Sequence changes in a nanobody against an ArsR family transcriptional regulator

The target was an ArsR family transcriptional regulator from Bacillota, and the binder was a nanobody; residues are numbered sequentially along each chain as shown.

Target sequence: MASDIWVMQAEIFKAVGHPTRVRIVESLRDGERCVCEIMAELELEQSNVSQHLAVLKKAGILGSRKDGMKMMYWVRQDAAFRMLDHAREILLQQAHERLELLNQ

Starting nanobody: QVQLQESGGGLVQAGGSLRLSCAASGSDVSRNPVTWYRQAPGKQREWVATMFSTGKLLYASSVEGRFTLSRDNAKNTVYLQMNSLKPEDTAVYYCNLLRGWREYWGQGTQVTVSS

Here is the predicted structure of the unmutated complex.
């Protein structure tokens, strides 16, 4: 039981630690979207997008609901966006440091 | 819909001060990096300073010690306090907000520093 907490936390990072899954989460910043909208934005096939949605849902990152013939997805907790935002800030700071070194 | 509006530019004598404002709507300045750029006529756009969502501040070496970033979360506004202004600081100053990997820009505010 207690040894599982590190695994559980790592599973959250593994769930978002894929380029396609980062793009899916980013596409949901403005609210829920159907699979078709996500497919169109990412320019990916349904089977590929559905696999990644399932990973994110199993990890508790996404919620889903059926709306007629469509499956709608949304990010359940704002913390998922903040994880991506912090990673972005790490990248931006690294890029900035590189630019400062090149301008010396 | 994210929108940015810069204000506070104007004409000032060398050694003077100005405070620029970047008021945002549609996204929180406390949760996204906000960056000031400037562009003088005939020059490339130049990075000036960035406020990260954590509050960390970075400045270009040309302005460090003279310019200070701050923010007011209640007004959803980032400020650039510019002191000890030089003619070289003359430019249009642009505010940029990065939400996810999408950039949002204001229309800019002119700063003119006369000698």
């Amino acid at each position: 039981m207690a040894s599982d907490i590190w695994v559980m936390q790592a599973e959250i990072f593994k769930a978002v630690g894929h380029p396609t899954r980062v793009r899916i989460v980013e596409s949901l910043r403005d609210g829920e979207r159907c699979v078709c909208e996500i497919m169109a934005e990412l320019e990916l096939e349904q089977s590929n997008v559905s696999q990644h949605l399932a990973v994110l849902k199993k990890a508790g990152i996404l919620g889903s609901r059926k709306d007629g013939m469509k499956m709608m997805y949304w990010v359940r907790q704002d913390a998922a966006f903040r994880m991506l935002d912090h990673a972005r800030e790490i990248l931006l700071q690294q890029a900035h440091e590189r630019l400062e070194l090149l301008n010396q | 819909q994210v929108q940015l509006q810069e204000s506070g530019g104007g004409l000032v004598q060398a050694g003077g001060s100005l405070r620029l404002s970047c008021a945002a709507s549609g996204s929180d300045v406390s949760r996204n990096p906000v960056t000031w750029y400037r562009q003088a006529p005939g020059k490339q756009r130049e990075w000036v300073a960035t406020m990260f969502s954590t509050g960390k501040l970075l400045y270009a070496s040309s302005v460090e010690g003279r310019f200070t970033l701050s923010r007011d979360n209640a007004k959803n506004t980032v400020y650039l306090q510019m002191n000890s202004l030089k003619p070289e600081d003359t430019a249009v100053y642009y505010c940029n907000l990065l939400r996810g990997w999408r950039e949002y820009w204001g229309q800019g505010t002119q700063v003119t520093v006369s000698s």

Every structure and every verdict on binding below was computed from a modelled interface; none was measured.

1. The first mutant carried two substitutions in the starting nanobody, the first incumbent: S53G in CDR2 and W101N in CDR3. It was predicted to bind much worse, and the incumbent stayed. In the incumbent, binder S53 hydrogen-bonded to target E89 through both its backbone and its side chain, while binder W101 packed against target R88 and L91. The mutant had no reliable modelled pose, so its own contacts are unknown. Glycine has no side chain to offer E89, and asparagine is smaller and more polar than tryptophan; either change may have hurt, and the pair cannot be separated.

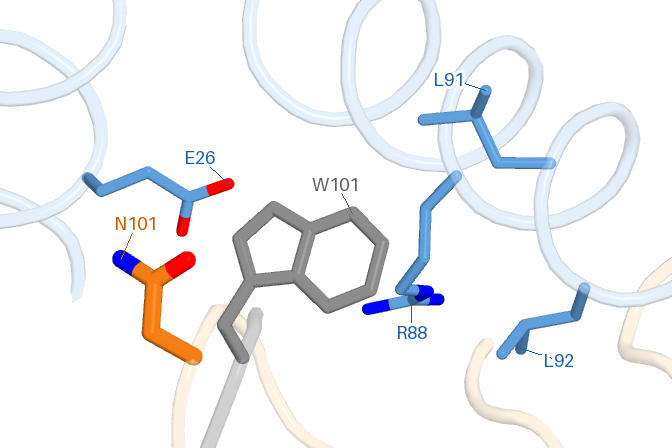
Close-up of W101N laid onto the earlier design's pose, with the old side chain in gray, the new one in orange and target residues E26, R88, L91 and L92 in blue. Only one of the repeated predictions is pictured each time, with dashes for its possible hydrogen bonds; the description keeps to bonds found in a majority of the models.

2. W101H, a single substitution at the same CDR3 position, was expected to make little difference, and the incumbent was kept. Histidine at binder position 101 packed on target E26 instead of R88 and L91. Elsewhere, binder W47 gained packing on target E100, and binder T50 gained a hydrogen bond and packing with target H96. Against that, binder P33 no longer packed on R88, binder L98 no longer packed on L92, and the side chain of binder R99 lost its hydrogen bond to the backbone of R29. The gains and losses probably offset one another.

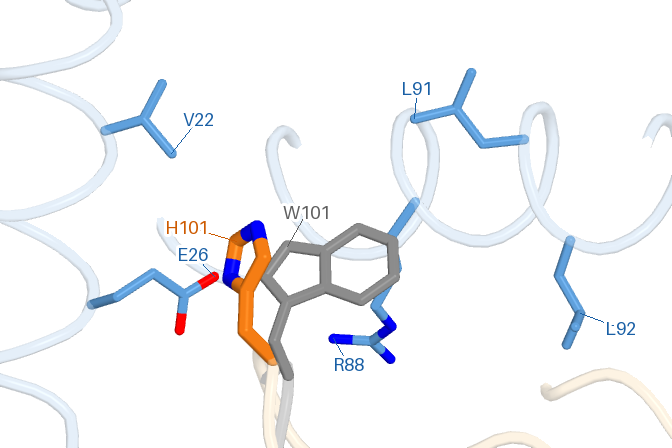
Close-up of W101H, with target residues V22, E26, R88, L91 and L92.

3. The next mutant replaced a CDR1 proline with leucine, P33L. It was predicted to bind worse than the incumbent, which remained the starting nanobody. Binder P33 packed on target R88 and L92, but no dependable pose was obtained for the leucine version. Since leucine is also nonpolar, greasiness alone does not seem to be enough here; leucine's larger, more flexible side chain may fit less well.

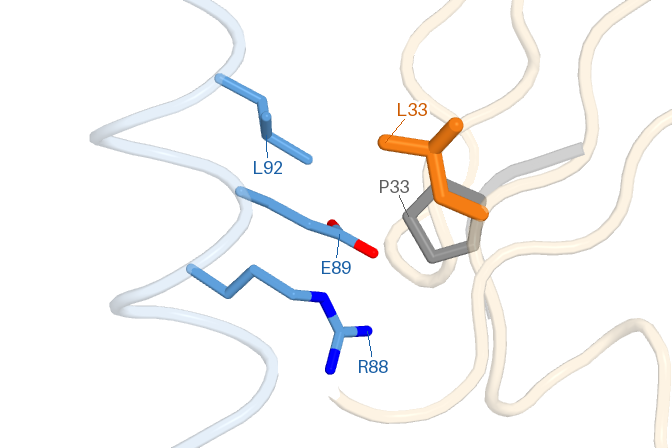
Close-up of P33L, with target residues R88, E89 and L92.

4. F52N put a polar side chain at a CDR2 position that had been aromatic. The substitution was expected to hurt, so the incumbent did not change. Binder F52 had packed across target E89, L92 and Q93, and the model could not place the asparagine mutant with confidence. Asparagine is smaller and polar, so it was probably a poor substitute for a nonpolar side chain beside L92.

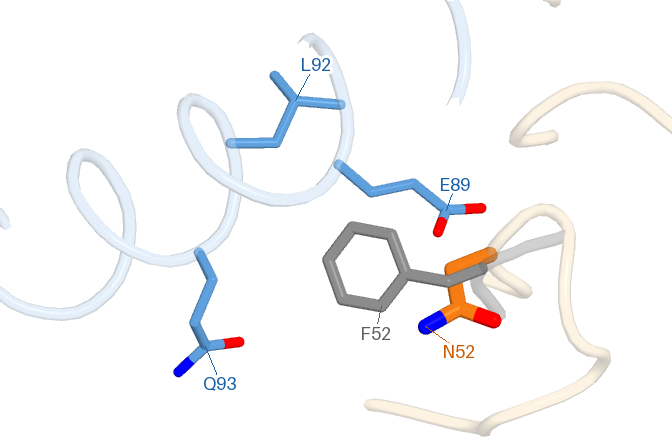
Close-up of F52N, with target residues E89, L92 and Q93.

5. P33N in CDR1 was combined with L98I in CDR3. The double mutant was predicted to bind much worse, leaving the incumbent in place. Both original binder residues packed on target R88 and L92, and the backbone of L98 also hydrogen-bonded to R88. The altered interface could not be modelled reliably. Asparagine would bring polarity to a nonpolar contact, which is a plausible cost, but the contacts do not show how much of the drop came from the milder leucine-to-isoleucine change.

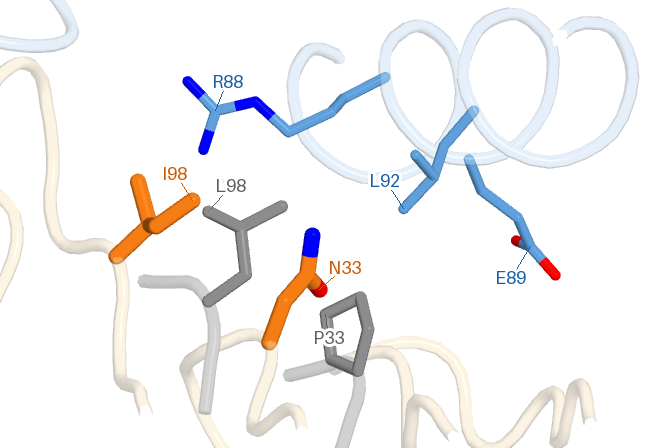
Close-up of P33N and L98I, with target residues R88, E89 and L92.

6. Another pair joined P33T in CDR1 to F52W in CDR2. Binding was again predicted to be much worse, and the incumbent held. The residues replaced were the binder proline that packed on target R88 and L92 and the binder phenylalanine that packed on E89, L92 and Q93. With no trustworthy pose for the mutant, the fate of those contacts is unknown. Threonine is more polar than proline and tryptophan bulkier than phenylalanine, so either could have disturbed the packing around L92.

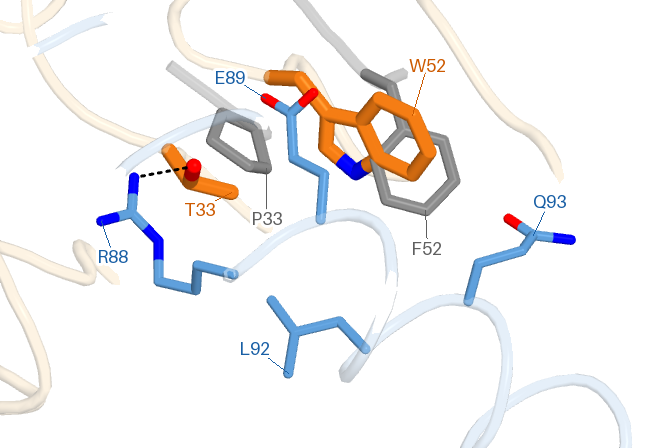
Close-up of F52W and P33T, with target residues R88, E89, L92 and Q93.

7. R31S in CDR1 and L58F in CDR2 were tested together. This mutant was predicted to bind worse, and the incumbent was retained. Binder R31 had formed a salt bridge with target D78, although it also lay close to target R82, which carries the same charge. Binder L58 had packed on target H96. Serine is uncharged and could not have kept the salt bridge, which may explain part of the loss; the phenylalanine's share is unresolved because the new pose was uncertain.

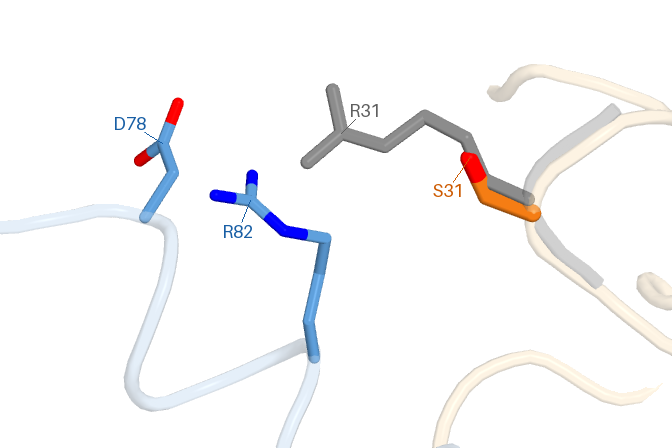
Close-up of R31S, with target residues D78 and R82.

8. Three substitutions came next: P33W in CDR1, with S53T and L58H in CDR2. Together they were expected to hurt binding badly, and the incumbent was unchanged. They replaced the binder proline on target R88 and L92, the serine hydrogen-bonded to E89, and the leucine packed on H96. The modelling gave no clear view of the new arrangement. Tryptophan is far larger than proline, so crowding is one possible cause, but three simultaneous changes leave the blame undivided.

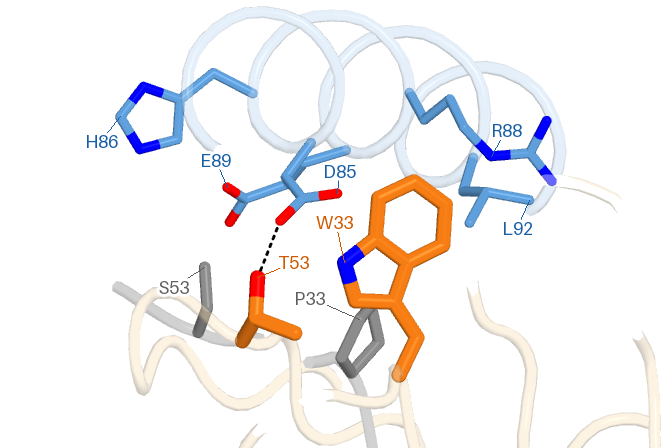
Close-up of P33W and S53T, with target residues D85, H86, R88, E89 and L92.

9. L98P and R99S altered two neighbouring CDR3 residues. The mutant was predicted to bind much worse than the incumbent, which was carried forward. Binder L98 had packed on target R88 and L92 and made a backbone hydrogen bond to R88. The side chain of binder R99 had packed on R29, hydrogen-bonded to that residue's backbone and formed a salt bridge with D30. No secure pose emerged for the mutant, but proline lacks the backbone N–H of other residues and serine lacks arginine's charge, so both changes may have cost something.

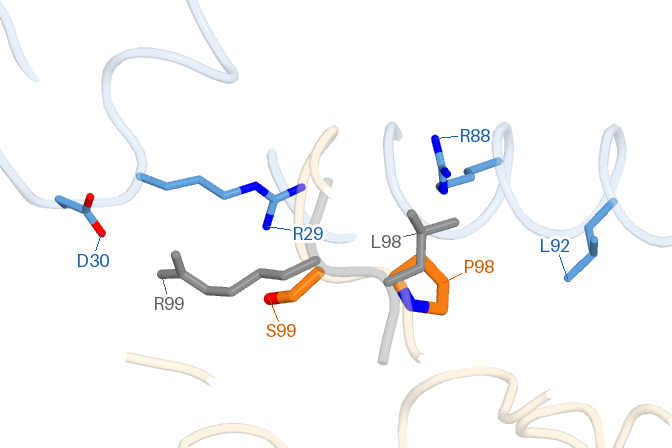
Close-up of L98P and R99S, with target residues R29, D30, R88 and L92.

10. The same two CDR3 positions were then changed to L98E and R99K. Here too the prediction was much worse binding, and the incumbent survived. Glutamate replaced a nonpolar binder residue that had packed on target R88 and L92, while lysine kept the positive charge that binder R99 had directed at D30. The contacts of the new pair could not be established. A charged side chain is a poor match for L92, so L98E may have contributed; retaining a positive charge at 99 was not enough to rescue the pair.

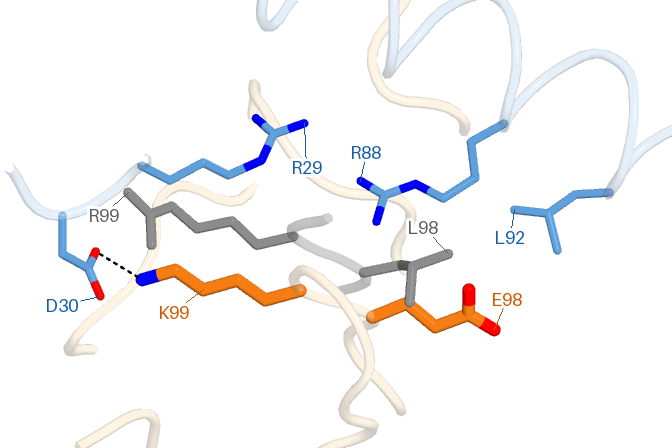
Close-up of R99K and L98E, with target residues R29, D30, R88 and L92.

11. R31K in CDR1 was paired with R99L in CDR3. The result was predicted to be much weaker binding, with no change of incumbent. Lysine preserved the positive charge at binder position 31, near both D78 and R82 of the target. Leucine removed the charge at position 99, where arginine had paired with target D30. The mutant's pose was too uncertain to interpret, but loss of the D30 salt bridge is a reasonable, unproven contributor.

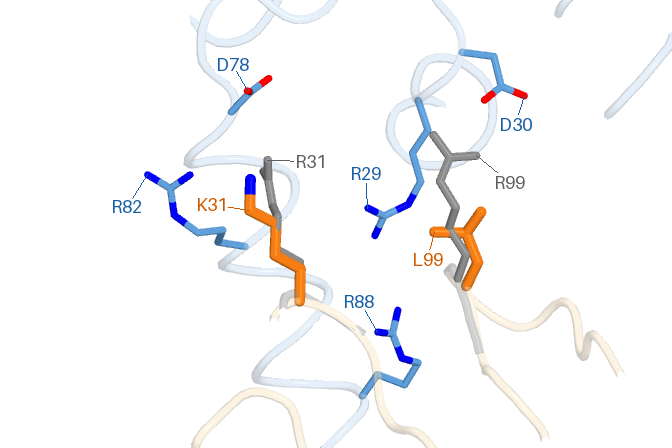
Close-up of R99L and R31K, with target residues R29, D30, D78, R82 and R88.

12. L58I in CDR2 and R99Y in CDR3 formed the next mutant. It was predicted to bind about as well as the incumbent, which therefore stayed. Binder I58 still packed on target H96, as leucine had. Binder Y99 kept both the packing on R29 and the side-chain hydrogen bond to the R29 backbone, but not the salt bridge with D30. Tyrosine is uncharged, yet it can both pack and hydrogen-bond, which may be why its arrival was tolerated in this pairing.

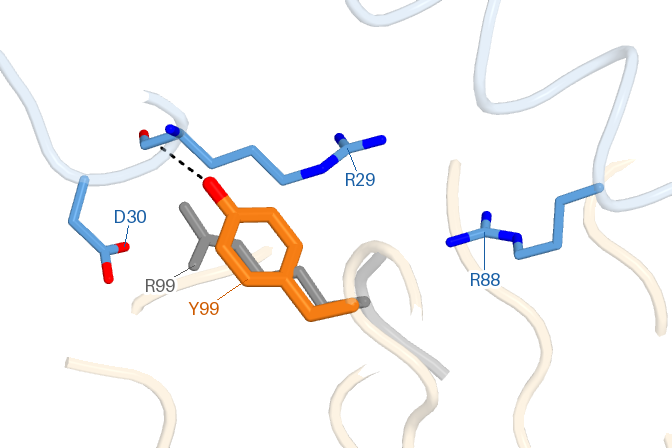
Close-up of R99Y, with target residues R29, D30 and R88.

13. A triple mutant combined R31Y in CDR1 with T54S and L58Y in CDR2. It was predicted to bind better and became the new incumbent. Binder Y31 gave up the salt bridge with target D78, but packed on R82 and made a backbone hydrogen bond to R88. Binder S54 hydrogen-bonded to E89, where threonine had made only marginal contact, and Y58 still packed on H96. Binder P33 and L98 both lost their packing on L92. Replacing arginine with a neutral aromatic residue removed a like charge near R82, which may have helped, though the three substitutions were not tested apart.

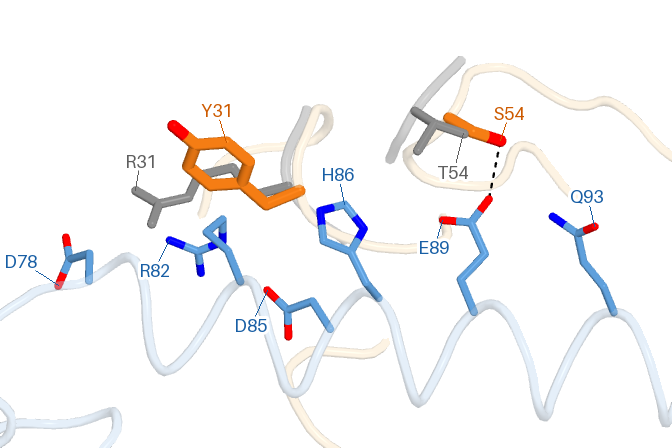
Close-up of R31Y and T54S, with target residues D78, R82, D85, H86, E89 and Q93.

14. Starting from that triple mutant, Y58W in CDR2 was joined by L98I in CDR3. The new pair was predicted to bind much worse, so the triple mutant remained the incumbent. Binder Y58 had packed on target H96, and binder L98 had packed on R88 while making a backbone hydrogen bond to it. The mutant yielded no firm pose. Tryptophan is bulkier than tyrosine and may have fitted poorly, but the contacts do not settle which substitution did the damage.

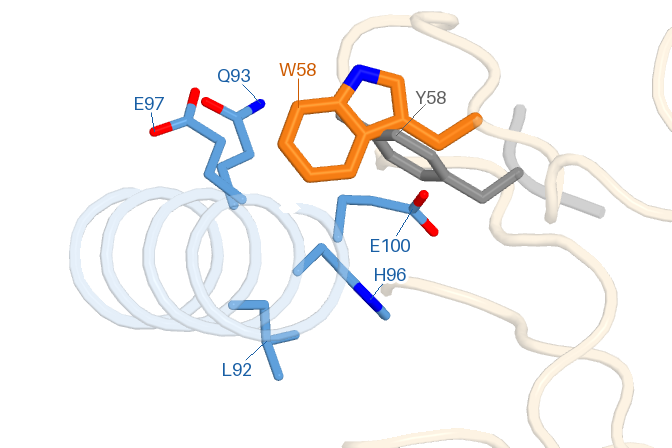
Close-up of Y58W, with target residues L92, Q93, H96, E97 and E100.

15. T50E, a lone CDR2 substitution, was expected to help, and it replaced the incumbent. Binder T50 had no steady contact with the target, whereas E50 hydrogen-bonded to target H96. Binder P33 regained packing on L92, and binder F52 added packing on H96. A negatively charged side chain is a sensible partner for histidine, which can hydrogen-bond and may carry a positive charge.

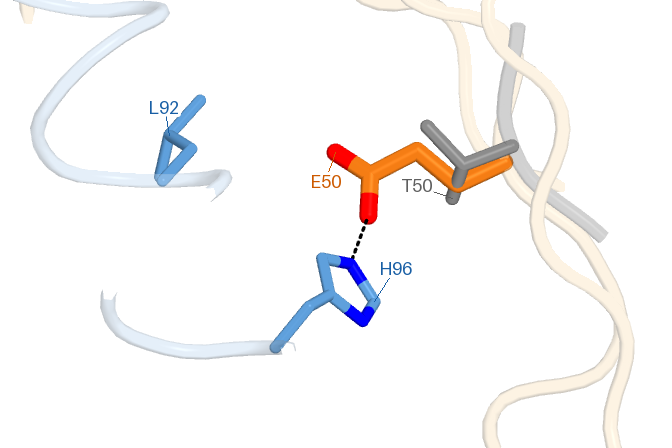
Close-up of T50E, with target residues L92 and H96.

16. F52L and S53N changed adjacent CDR2 residues in the T50E design. This mutant was predicted to bind better still and was carried forward. Binder L52 kept the packing on target E89, L92 and Q93 but dropped the contact with H96. At binder position 53, a side-chain hydrogen bond to E89 gave way to a backbone one, and binder N32 lost its hydrogen bond to R88. Leucine is still nonpolar, which fits the retained packing, but the listed contacts do not clearly explain the gain.

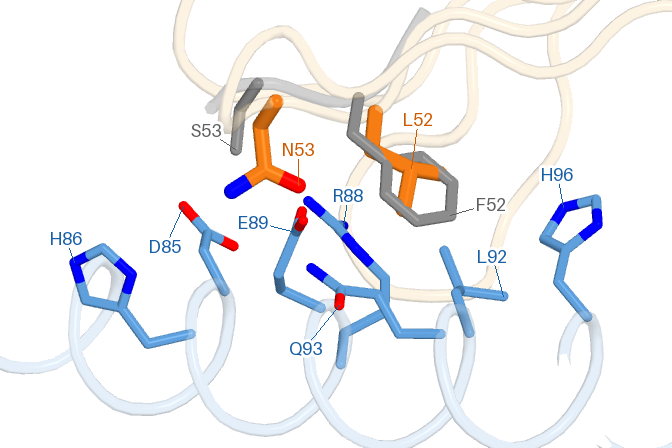
Close-up of F52L and S53N, with target residues D85, H86, R88, E89, L92, Q93 and H96.

The last mutant was the best design overall, and was predicted to bind far better than the starting nanobody. It differed from it by R31Y, T50E, F52L, S53N, T54S and L58Y.

Final design: QVQLQESGGGLVQAGGSLRLSCAASGSDVSYNPVTWYRQAPGKQREWVAEMLNSGKLYYASSVEGRFTLSRDNAKNTVYLQMNSLKPEDTAVYYCNLLRGWREYWGQGTQVTVSS

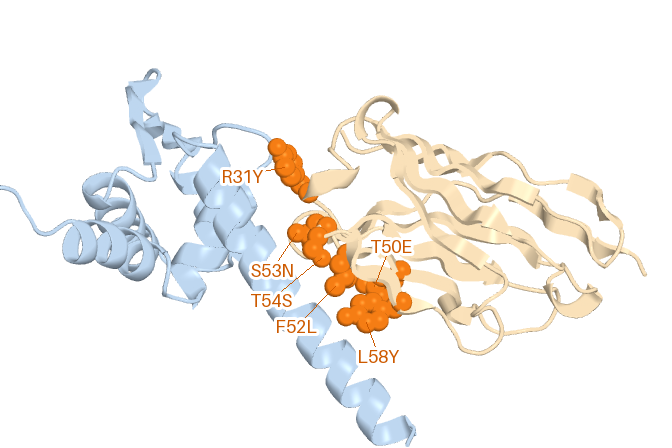
The whole final complex, with the target in pale blue, the binder in pale orange and the side chains that differ from the start shown as orange spheres.

Taken together, the predictions favored a binder that covers target R88, L92 and H96 while hydrogen-bonding to E89 and reaching R29 and D30. At binder position 33, proline was the safest choice: leucine alone was expected to hurt, and asparagine, threonine and tryptophan all appeared in poor combinations. Position 52 called for a nonpolar side chain; phenylalanine and leucine both served, asparagine did not, and tryptophan failed only alongside P33T.

Near H96, glutamate at position 50 had the clearest support, because it was tested alone. Position 58 accepted leucine, isoleucine or tyrosine, all of which packed on H96, while phenylalanine, histidine and tryptophan occurred only in mutants predicted to be worse. Tyrosine at 31 and serine at 54 belonged to a successful triple, so their separate value is uncertain. Asparagine at 53 likewise arrived with F52L, and glycine and threonine there were seen only in failing combinations.

In CDR3, leucine at 98 was best left alone, since every mutant that changed it was predicted to bind much worse, always with a second substitution present. Arginine at 99 offered both contact with R29 and charge pairing with D30; tyrosine was tolerated alongside L58I, but serine, lysine and leucine came with large predicted losses in paired mutants. Tryptophan at 101 could give way to histidine with little predicted change, whereas asparagine was tried only with S53G and fared badly. The main things to avoid, on these predictions, are polar replacements at position 52, substitutions of P33, and changes to L98.